Mutating a nanobody against a lipase-type protein

The target, a fungal lipase-type domain-containing protein from Bacillales: MLSNSLDTRTAIFLAAMCSQSYQQLENGNDSIVLPKSYRMVSPCTATSIFGVRELFGFIAESDGQIVIVFRGTSTTSDWISDIIARQTAFPYAAEEGLVHKGFIDIYSSARKQILASLRKLSAHKTLYITGHSLGGSLAILCAADLATNTRFKMPSVYTYASPRVGNPEFASLFNHRTGPHYRIYNTNDIVPELPPFLYKSPRTNLIYHYLHVKKGVELTFQAGSVSANHAMDNYFKELSKLDPRYTQRLNAQNPGFCPDV

The starting nanobody: QVQLVESGGGLVQSGDSLRLSCTASGRINDFIVRGWYRQAPGKRRELVADIFGDISTFYADSVKGRFTISRDNTKDTVYLQMNSLKPEDTAVYYCNAHYLLSKEHYWGKGTQVTVSS

This is the structural model for those sequences.
């Protein structure tokens, strides 16, 4: 059962935004459907773990809001490997904190473009940062960076199926620097359990501590396979049950924005 | 490229057990979803069970409590232990592999399981 402190309508809305990042991947940037009150500011590109520049999401804005959306990658599921799952210092804050090496490398490759886009936008607007799967980890890293290093104070963060991102010191940094933040996960989804809380490298015997950021918001659903329990559209489907009238209005007013569930 | 070979099918009586094996060759990493599907005559192929890593499984309602999916520590073979078999379990059983979030699935050629009453 979802916590009564969650803004359910925002969670549904941002889940649909995350679903559009997979539309972008499959059918290109011009295929994204946004609500009528929103416009595309910029696509976001990043360098994957394999060194390939790819579309990794987008920035959109309305009169009062800015939304940064990150997607998971379809080109690899190897981001848990020993080499990539090492921790490195979070480079964008003075405080101690360690983060997943692979995730920070991907985020850092997109950082300059994101900062350039945000410089052109009003800091009076509410900043939302969101992502699914690997994109959830990028959203968390992005939020910690932007809250520390830009005029966008207290960004709000919604993630879906996010893995653990860094150590307890990084989680503390994130939790103190961001506005309302919710990590939405399905108890039947394996990705939020990775990397494990204590990850021991088989090569070096070094132990890495991974701790989730707050605040976890638990769903429980069974969608019929391991992959289906992780899928963005099934998260949207379950979230939509919490306010079906809002979901119906959102879909009717913005044809093509919500996934077909 | 991944190649999958099933074995262990056969003809058994209602109430019997069978164990299917699926051996993979080619490049496999630890983070691939492995599974079993089945297709009975005149029906669509359906997921029976799948497994990710050593830790996450799903079972179709029709087989829960009777079938168990597992993999060996080498991660090249996946098993389906089928207990308390029923005539409605009669089907060709196919091994499957795919990466999480990938649309690309790898399939075996299938192995026949026939359960007589």
């Amino acid at each position: 059962m979802l916590s009564n402190s969650l803004d359910t309508r925002t969670a549904i809305f941002l889940a649909a935004m995350c679903s559009q990042s997979y539309q972008q991947l499959e059918n290109g940037n011009d295929s994204i459907v946004l609500p009528k009150s929103y416009r595309m500011v910029s696509p976001c590109t990043a360098t994957s773990i394999f060194g390939v520049r790819e579309l990794f999401g987008f920035i959109a804005e309305s009169d009062g809001q800015i939304v940064i959306v990150f997607r998971g990658t379809s080109t690899t599921s190897d981001w848990i490997s020993d080499i990539i799952a090492r921790q490195t210092a979070f480079p964008y804050a003075a405080e101690e904190g360690l983060v997943h090496k692979g995730f920070i490398d991907i985020y850092s490759s997109a950082r300059k473009q994101i900062l350039a886009s945000l410089r052109k936008l009003s800091a009076h607007k509410t900043l939302y940062i969101t992502g699914h799967s690997l994109g959830g980890s990028l959203a968390i890293l992005c939020a910690a960076d932007l809250a520390t290093n830009t005029r966008f104070k207290m960004p709000s963060v919604y993630t879906y199926a996010s893995p653990r991102v860094g150590n307890p010191e990084f989680a503390s940094l994130f939790n103190h620097r961001t506005g309302p933040h919710y990590r939405i996960y399905n108890t039947n989804d394996i990705v939020p359990e990775l990397p494990p809380f204590l990850y021991k490298s088989p090569r070096t015997n070094l132990i890495y501590h991974y701790l989730h950021v707050k605040k976890g918001v638990e769903l429980t659903f069974q969608a019929g396979s391991v992959s289906a329990n992780h899928a963005m559209d099934n998260y949207f489907k379950e979230l939509s049950k919490l306010d079906p009238r809002y979901t119906q209005r959102l879909n009717a007013q913005n044809p093509g924005f919500c996934p077909d569930v | 490229q991944v190649q999958l070979v099933e074995s262990g099918g056969g003809l058994v009586q209602s109430g019997d057990s069978l164990r299917l094996s699926c051996t993979a060759s080619g490049r496999i990493n630890d983070f691939i979803v492995r599974g079993w599907y089945r297709q009975a005559p005149g029906k669509r192929r359906e997921l029976v069970a799948d497994i990710f890593g050593d830790i996450s499984t799903f079972y179709a309602d029709s087989v829960k409590g009777r079938f168990t999916i597992s993999r060996d520590n080498t991660k090249d073979t996946v098993y389906l232990q089928m207990n308390s078999l029923k005539p409605e379990d009669t089907a060709v059983y196919y091994c499957n592999a795919h990466y999480l979030l990938s649309k690309e699935h790898y399939w075996g050629k299938g192995t026949q399981v026939t359960v007589s009453s």

The site spans target helices bearing S77, I80, I190, V226, S227 and H230, along with loops at G72 to T75 and Q222 to S225. The binder meets it with all three CDR loops and framework residue L47. Numbering runs sequentially along each chain, without an antibody scheme. All structures and binding outcomes here are computed, and none has been measured. Each variant is compared with the parent, the best design so far.

1. Binder V33, in CDR1, packs against target V226. Does V33->M improve the fit with the target? No, predicted binding worsens greatly, and no reliable pose emerges. Methionine is as hydrophobic as valine but longer, so the likely problem is lack of room.

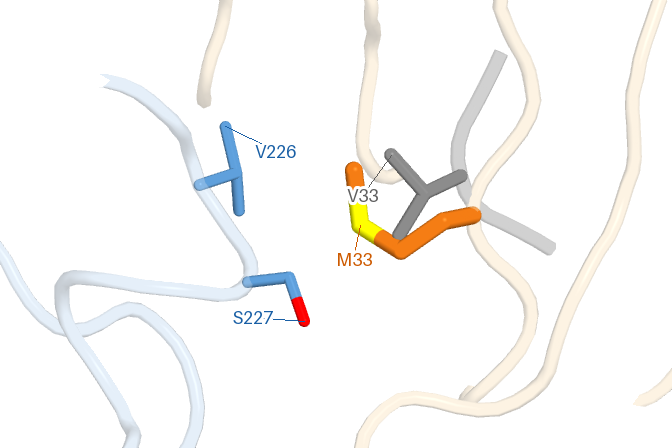
V33->M beside target V226 and S227, with the old side chain gray, the new one orange and target residues blue. The close-ups each come from a single predicted structure, whose polar contacts are dashed; the text follows the consensus of the predictions, so the two can differ.

2. Binder I51, in CDR2, makes no lasting contact with the target. After I51->P, does the binder hold on more or less tightly? Far less tightly, the prediction says, and the complex cannot be placed with confidence. Proline restricts the backbone and removes its NH group, which may displace the neighbouring contact residues, D50 and F52.

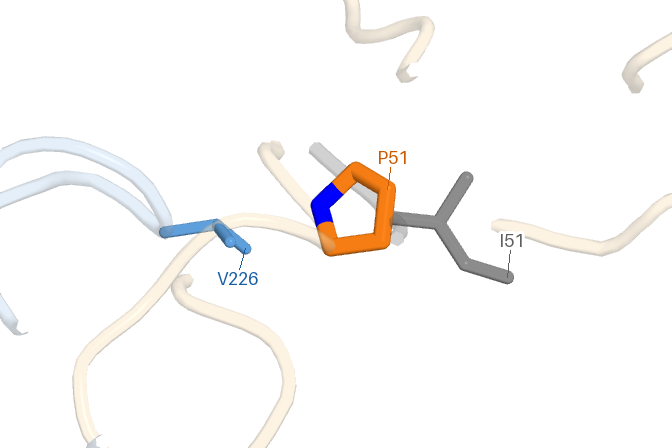
I51->P laid onto the parent's pose, with target V226.

3. In CDR2, binder I55 rests on target I190, and F58 lies against target Q222, G224 and S225. Does binding get worse or better with I55->T/F58->Y? Most likely neither; the predictions are about level, and the parent stays. T55 loses steady contact, while Y58 keeps G224 and S225 but not Q222. Either both mutations matter little or their effects cancel.

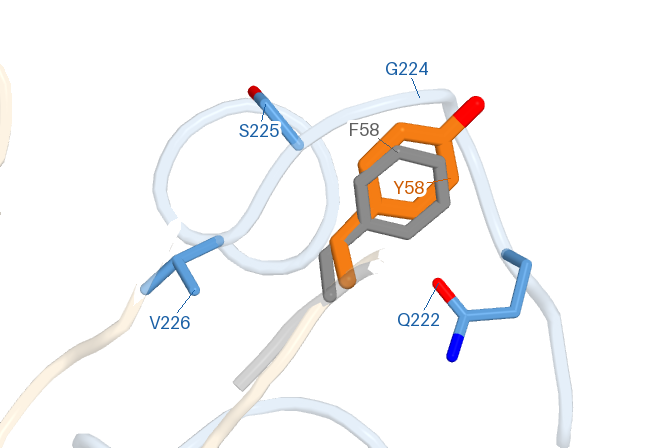
F58->Y with target Q222, G224, S225 and V226.

4. Binder D50 packs on target S225 and V226 and hydrogen-bonds to the V226 backbone, while F52 touches target I190 and V226. With D50->Q/F52->W, would the binder grip more firmly? No, less firmly in the model, which finds no convincing pose. Both side chains grow and may crowd V226, but we cannot divide the blame between them.

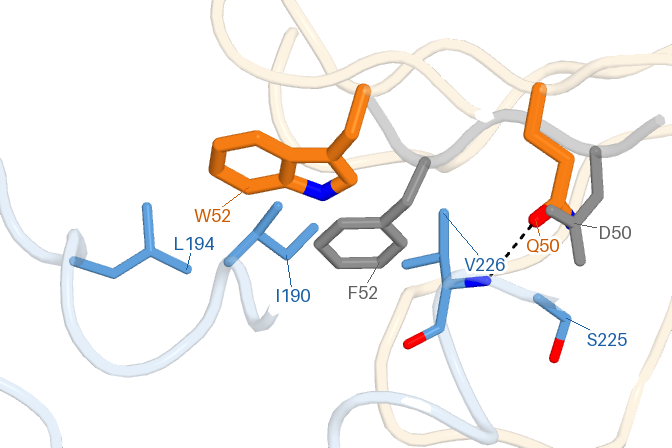
D50->Q/F52->W with target I190, L194, S225 and V226.

5. Now take binder D50 alone, with its hydrogen bond to the target's V226 backbone. Is D50->V predicted to strengthen or weaken binding? To weaken it, again leaving the pose uncertain. Valine is close to aspartate in size but has no side-chain acceptor, which suggests that the polar interaction matters here.

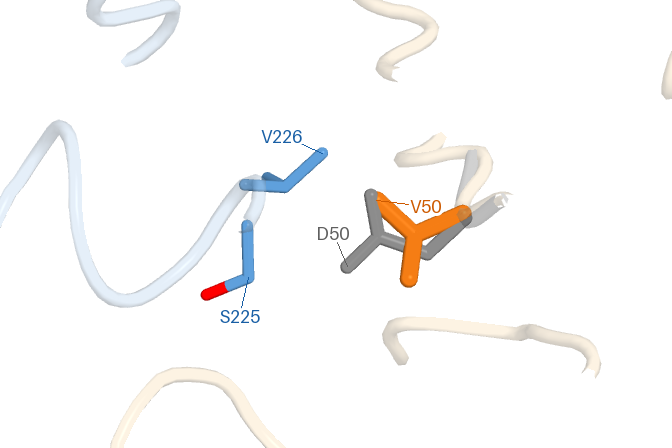
D50->V laid onto the parent's pose, with target S225 and V226.

6. Binder F58 covers target Q222, G224 and S225, and H98, in CDR3, hydrogen-bonds to target S227. Is F58->N/H98->Q a better binder than the parent? No, it is predicted to be poorer. Yet Q98 keeps the S227 bond, and N58 bonds to target Q222 and N229 while still touching G224 and S225. The contacts do not explain the loss; perhaps the rings supply packing that amides cannot, though neither mutation is isolated.

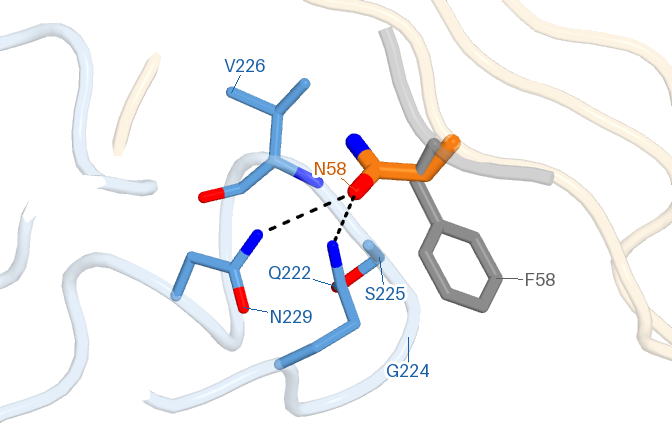
F58->N with target Q222, G224, S225, V226 and N229.

7. Binder I32, in CDR1, has no steady target contact, and F58 lies along the target's Q222 to S225 loop. Does I32->D/F58->Y improve complementarity? Yes, predicted binding improves, and this variant becomes the parent. D32 reaches target S77, a plausible partner for a polar side chain, and Y58 keeps the loop contacts. Elsewhere, binder F52 gains target I80 and L194 and I55 gains L194, while F31 leaves I80 and V33 leaves V226. The binder seems to settle differently, and the credit belongs to the pair.

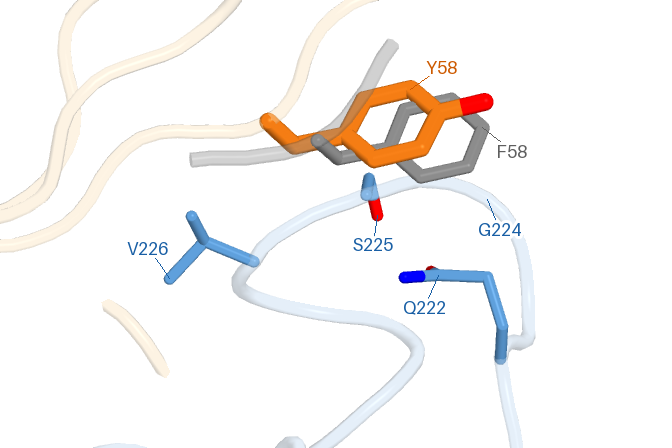
F58->Y against target Q222, G224, S225 and V226.

8. Binder N29, in CDR1, began with a hydrogen bond to target D78 and now packs on target F50. After N29->R, is the hold tighter or looser? Apparently neither; computed binding hardly moves, so N29 stays. R29 only grazes target S77 and makes no salt bridge with D78. This position probably contributes little.

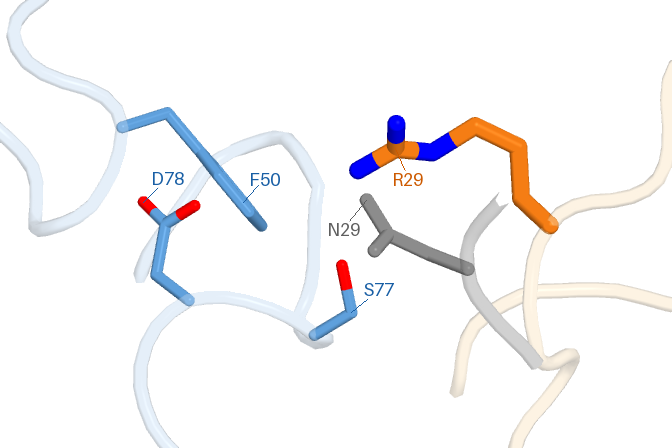
N29->R with target F50, S77 and D78.

9. Binder S56, in CDR2, sits against target I190. Does binding get worse or better with S56->W? Worse, by prediction. W56 still touches I190, but its neighbour I55 loses both I190 and L194. The bulky ring seems to push I55 off the hydrophobic patch, costing more than it adds.

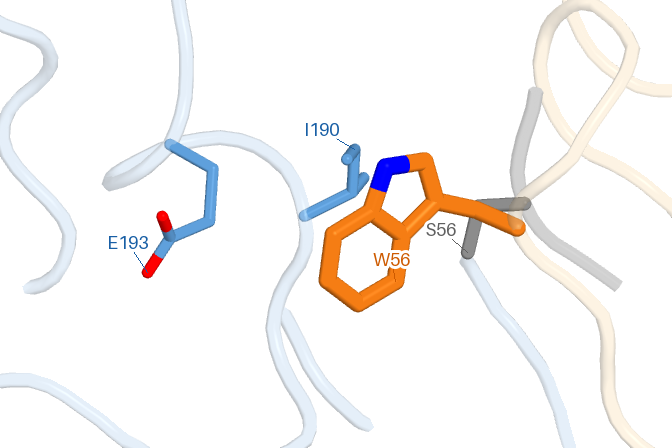
S56->W with target I190 and E193.

10. Binder D30, in CDR1, has no consistent partner on the target. Would D30->S give a firmer grip? Yes, the model expects so, and S30 is carried forward. Serine merely brushes target S77, and binder F52 loses target L194, so the contacts do not account for the gain. Removing a negative charge near target D78 may relieve repulsion.

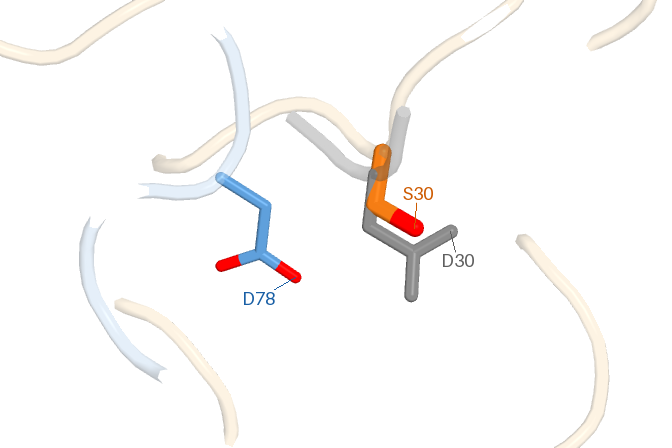
D30->S near target D78.

11. Binder S30 makes only that glancing contact with target S77. Is S30->G predicted to strengthen or weaken binding? Neither; it stays about the same, and the parent keeps serine. G30 has no steady contact, and binder F52 regains target L194. The tie suggests that losing aspartate mattered more than gaining a hydroxyl.

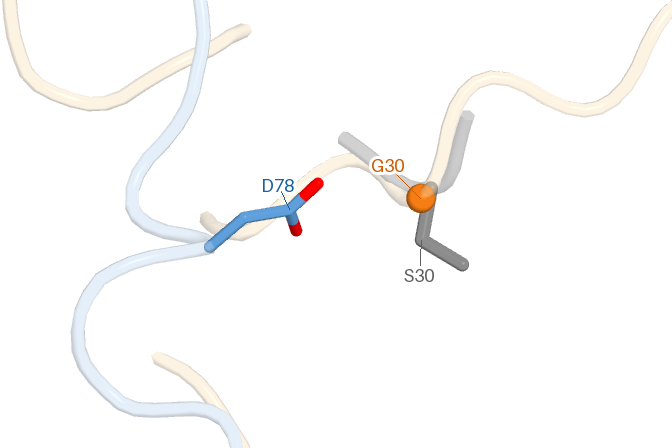
S30->G near target D78.

12. In this parent, binder V33 just skims target S227. Does V33->Y make a better binder? No, a much poorer one in the prediction, with no dependable pose. As with methionine, the larger side chain probably does not fit. A light contact need not mean spare room.

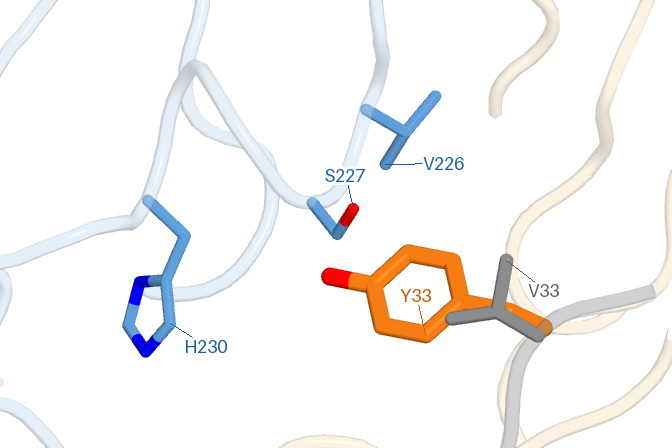
V33->Y with target V226, S227 and H230.

13. Binder F52 now packs on target I80, I190 and V226, and S56 on I190. Does F52->E/S56->G improve the fit? No, modelled binding falls sharply, and the pose becomes unreliable. Putting a charge among hydrophobic side chains is the likelier cause, although glycine could also loosen CDR2, and the two are not separated.

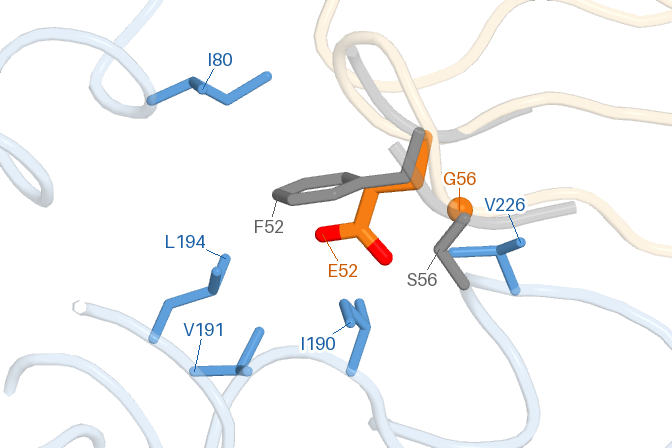
F52->E/S56->G laid onto the parent's pose, with target I80, I190, V191, L194 and V226.

14. Binder D50 still lies against target S225 and V226, bonded to the V226 backbone. After D50->Y, does the binder hold more or less tightly? Much less tightly, as computed, with no trustworthy pose. Glutamine, valine and tyrosine all depart from aspartate's short, charged form, which seems suited to reaching that backbone. Tyrosine probably adds crowding too.

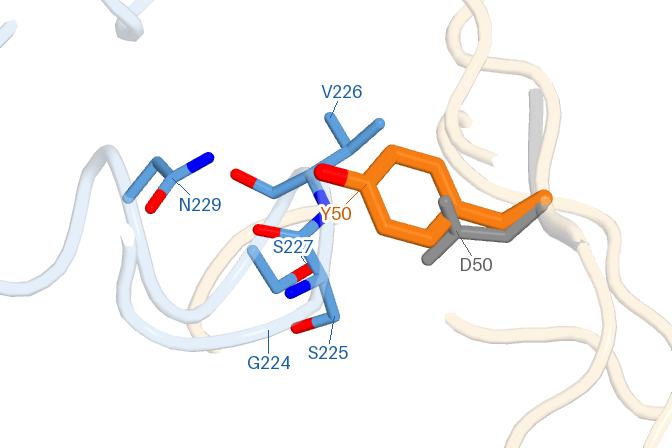
D50->Y laid onto the parent's pose, with target G224, S225, V226, S227 and N229.

15. Binder L100, in CDR3, nestles against target V226, S227 and H230. Is binding worse or better with L100->V? Far worse, the model says, and it cannot settle on a pose. Valine is shorter and branches closer to the backbone, so it probably cannot fill the same space. Keeping the hydrophobic character appears not to be enough.

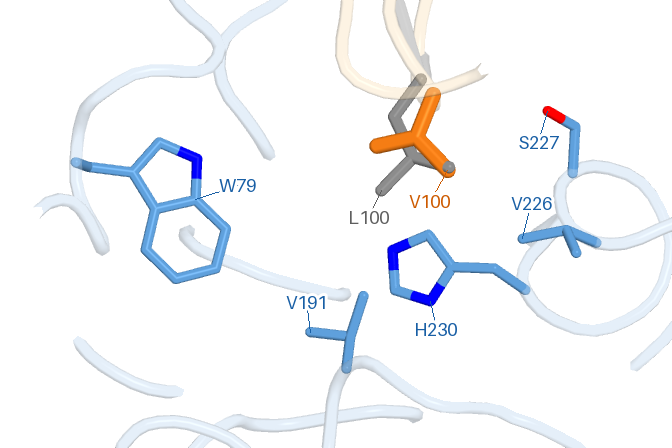
L100->V with target W79, V191, V226, S227 and H230.

16. Binder G53, in CDR2, has no side chain and no steady target contact. With G53->L, would the binder hold more firmly? Yes, more firmly by prediction, and this variant becomes the parent. L53 packs on target S77, apparently filling space that glycine leaves empty beside the helix.

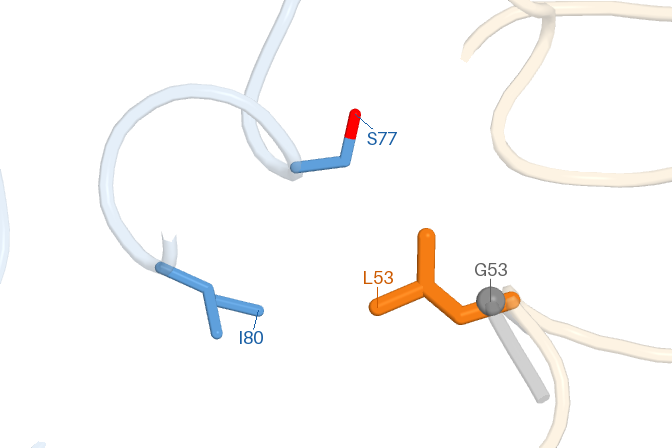
G53->L with target S77 and I80.

The best design carries D30->S/I32->D/G53->L/F58->Y. It is predicted to bind far better than the start, and its modelled interface is moderately confident.

Its sequence: QVQLVESGGGLVQSGDSLRLSCTASGRINSFDVRGWYRQAPGKRRELVADIFLDISTYYADSVKGRFTISRDNTKDTVYLQMNSLKPEDTAVYYCNAHYLLSKEHYWGKGTQVTVSS

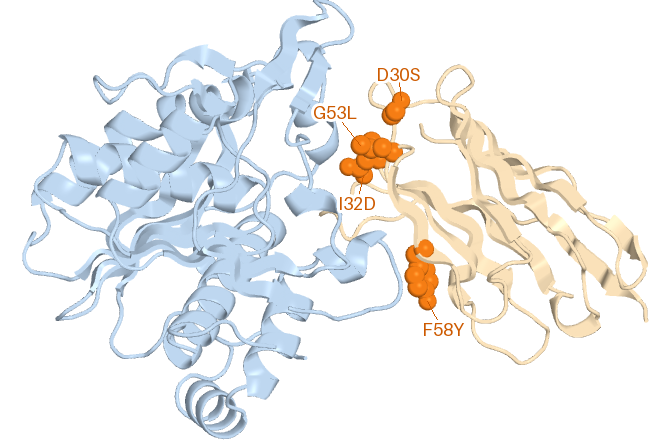
The final complex, with the target pale blue, the binder pale orange and the side chains that differ from the start as orange spheres.

What, then, does this target want? The predictions favor a close fit around target V226: binder D50 for the backbone hydrogen bond, F52 spanning target I190 and V226, and L100 against target V226, S227 and H230. They favor a compact valine at binder 33 and a small residue at 56, leaving I55 on target I190 and L194. An aromatic ring at 58 and histidine at 98 are worth keeping, though only tested in combinations. In CDR3, binder Y99 and L101 also cover the target's G72 to T75 loop, and K103 forms a salt bridge with target E26, all untested by mutation.

The predicted gains gather near target S77: leucine at binder 53, a small neutral residue at 30, and aspartate at 32 together with tyrosine at 58. The predictions argue against bulk at binder 33 or 56, replacing D50, proline at 51, shortening L100 and, less certainly, a charge at 52.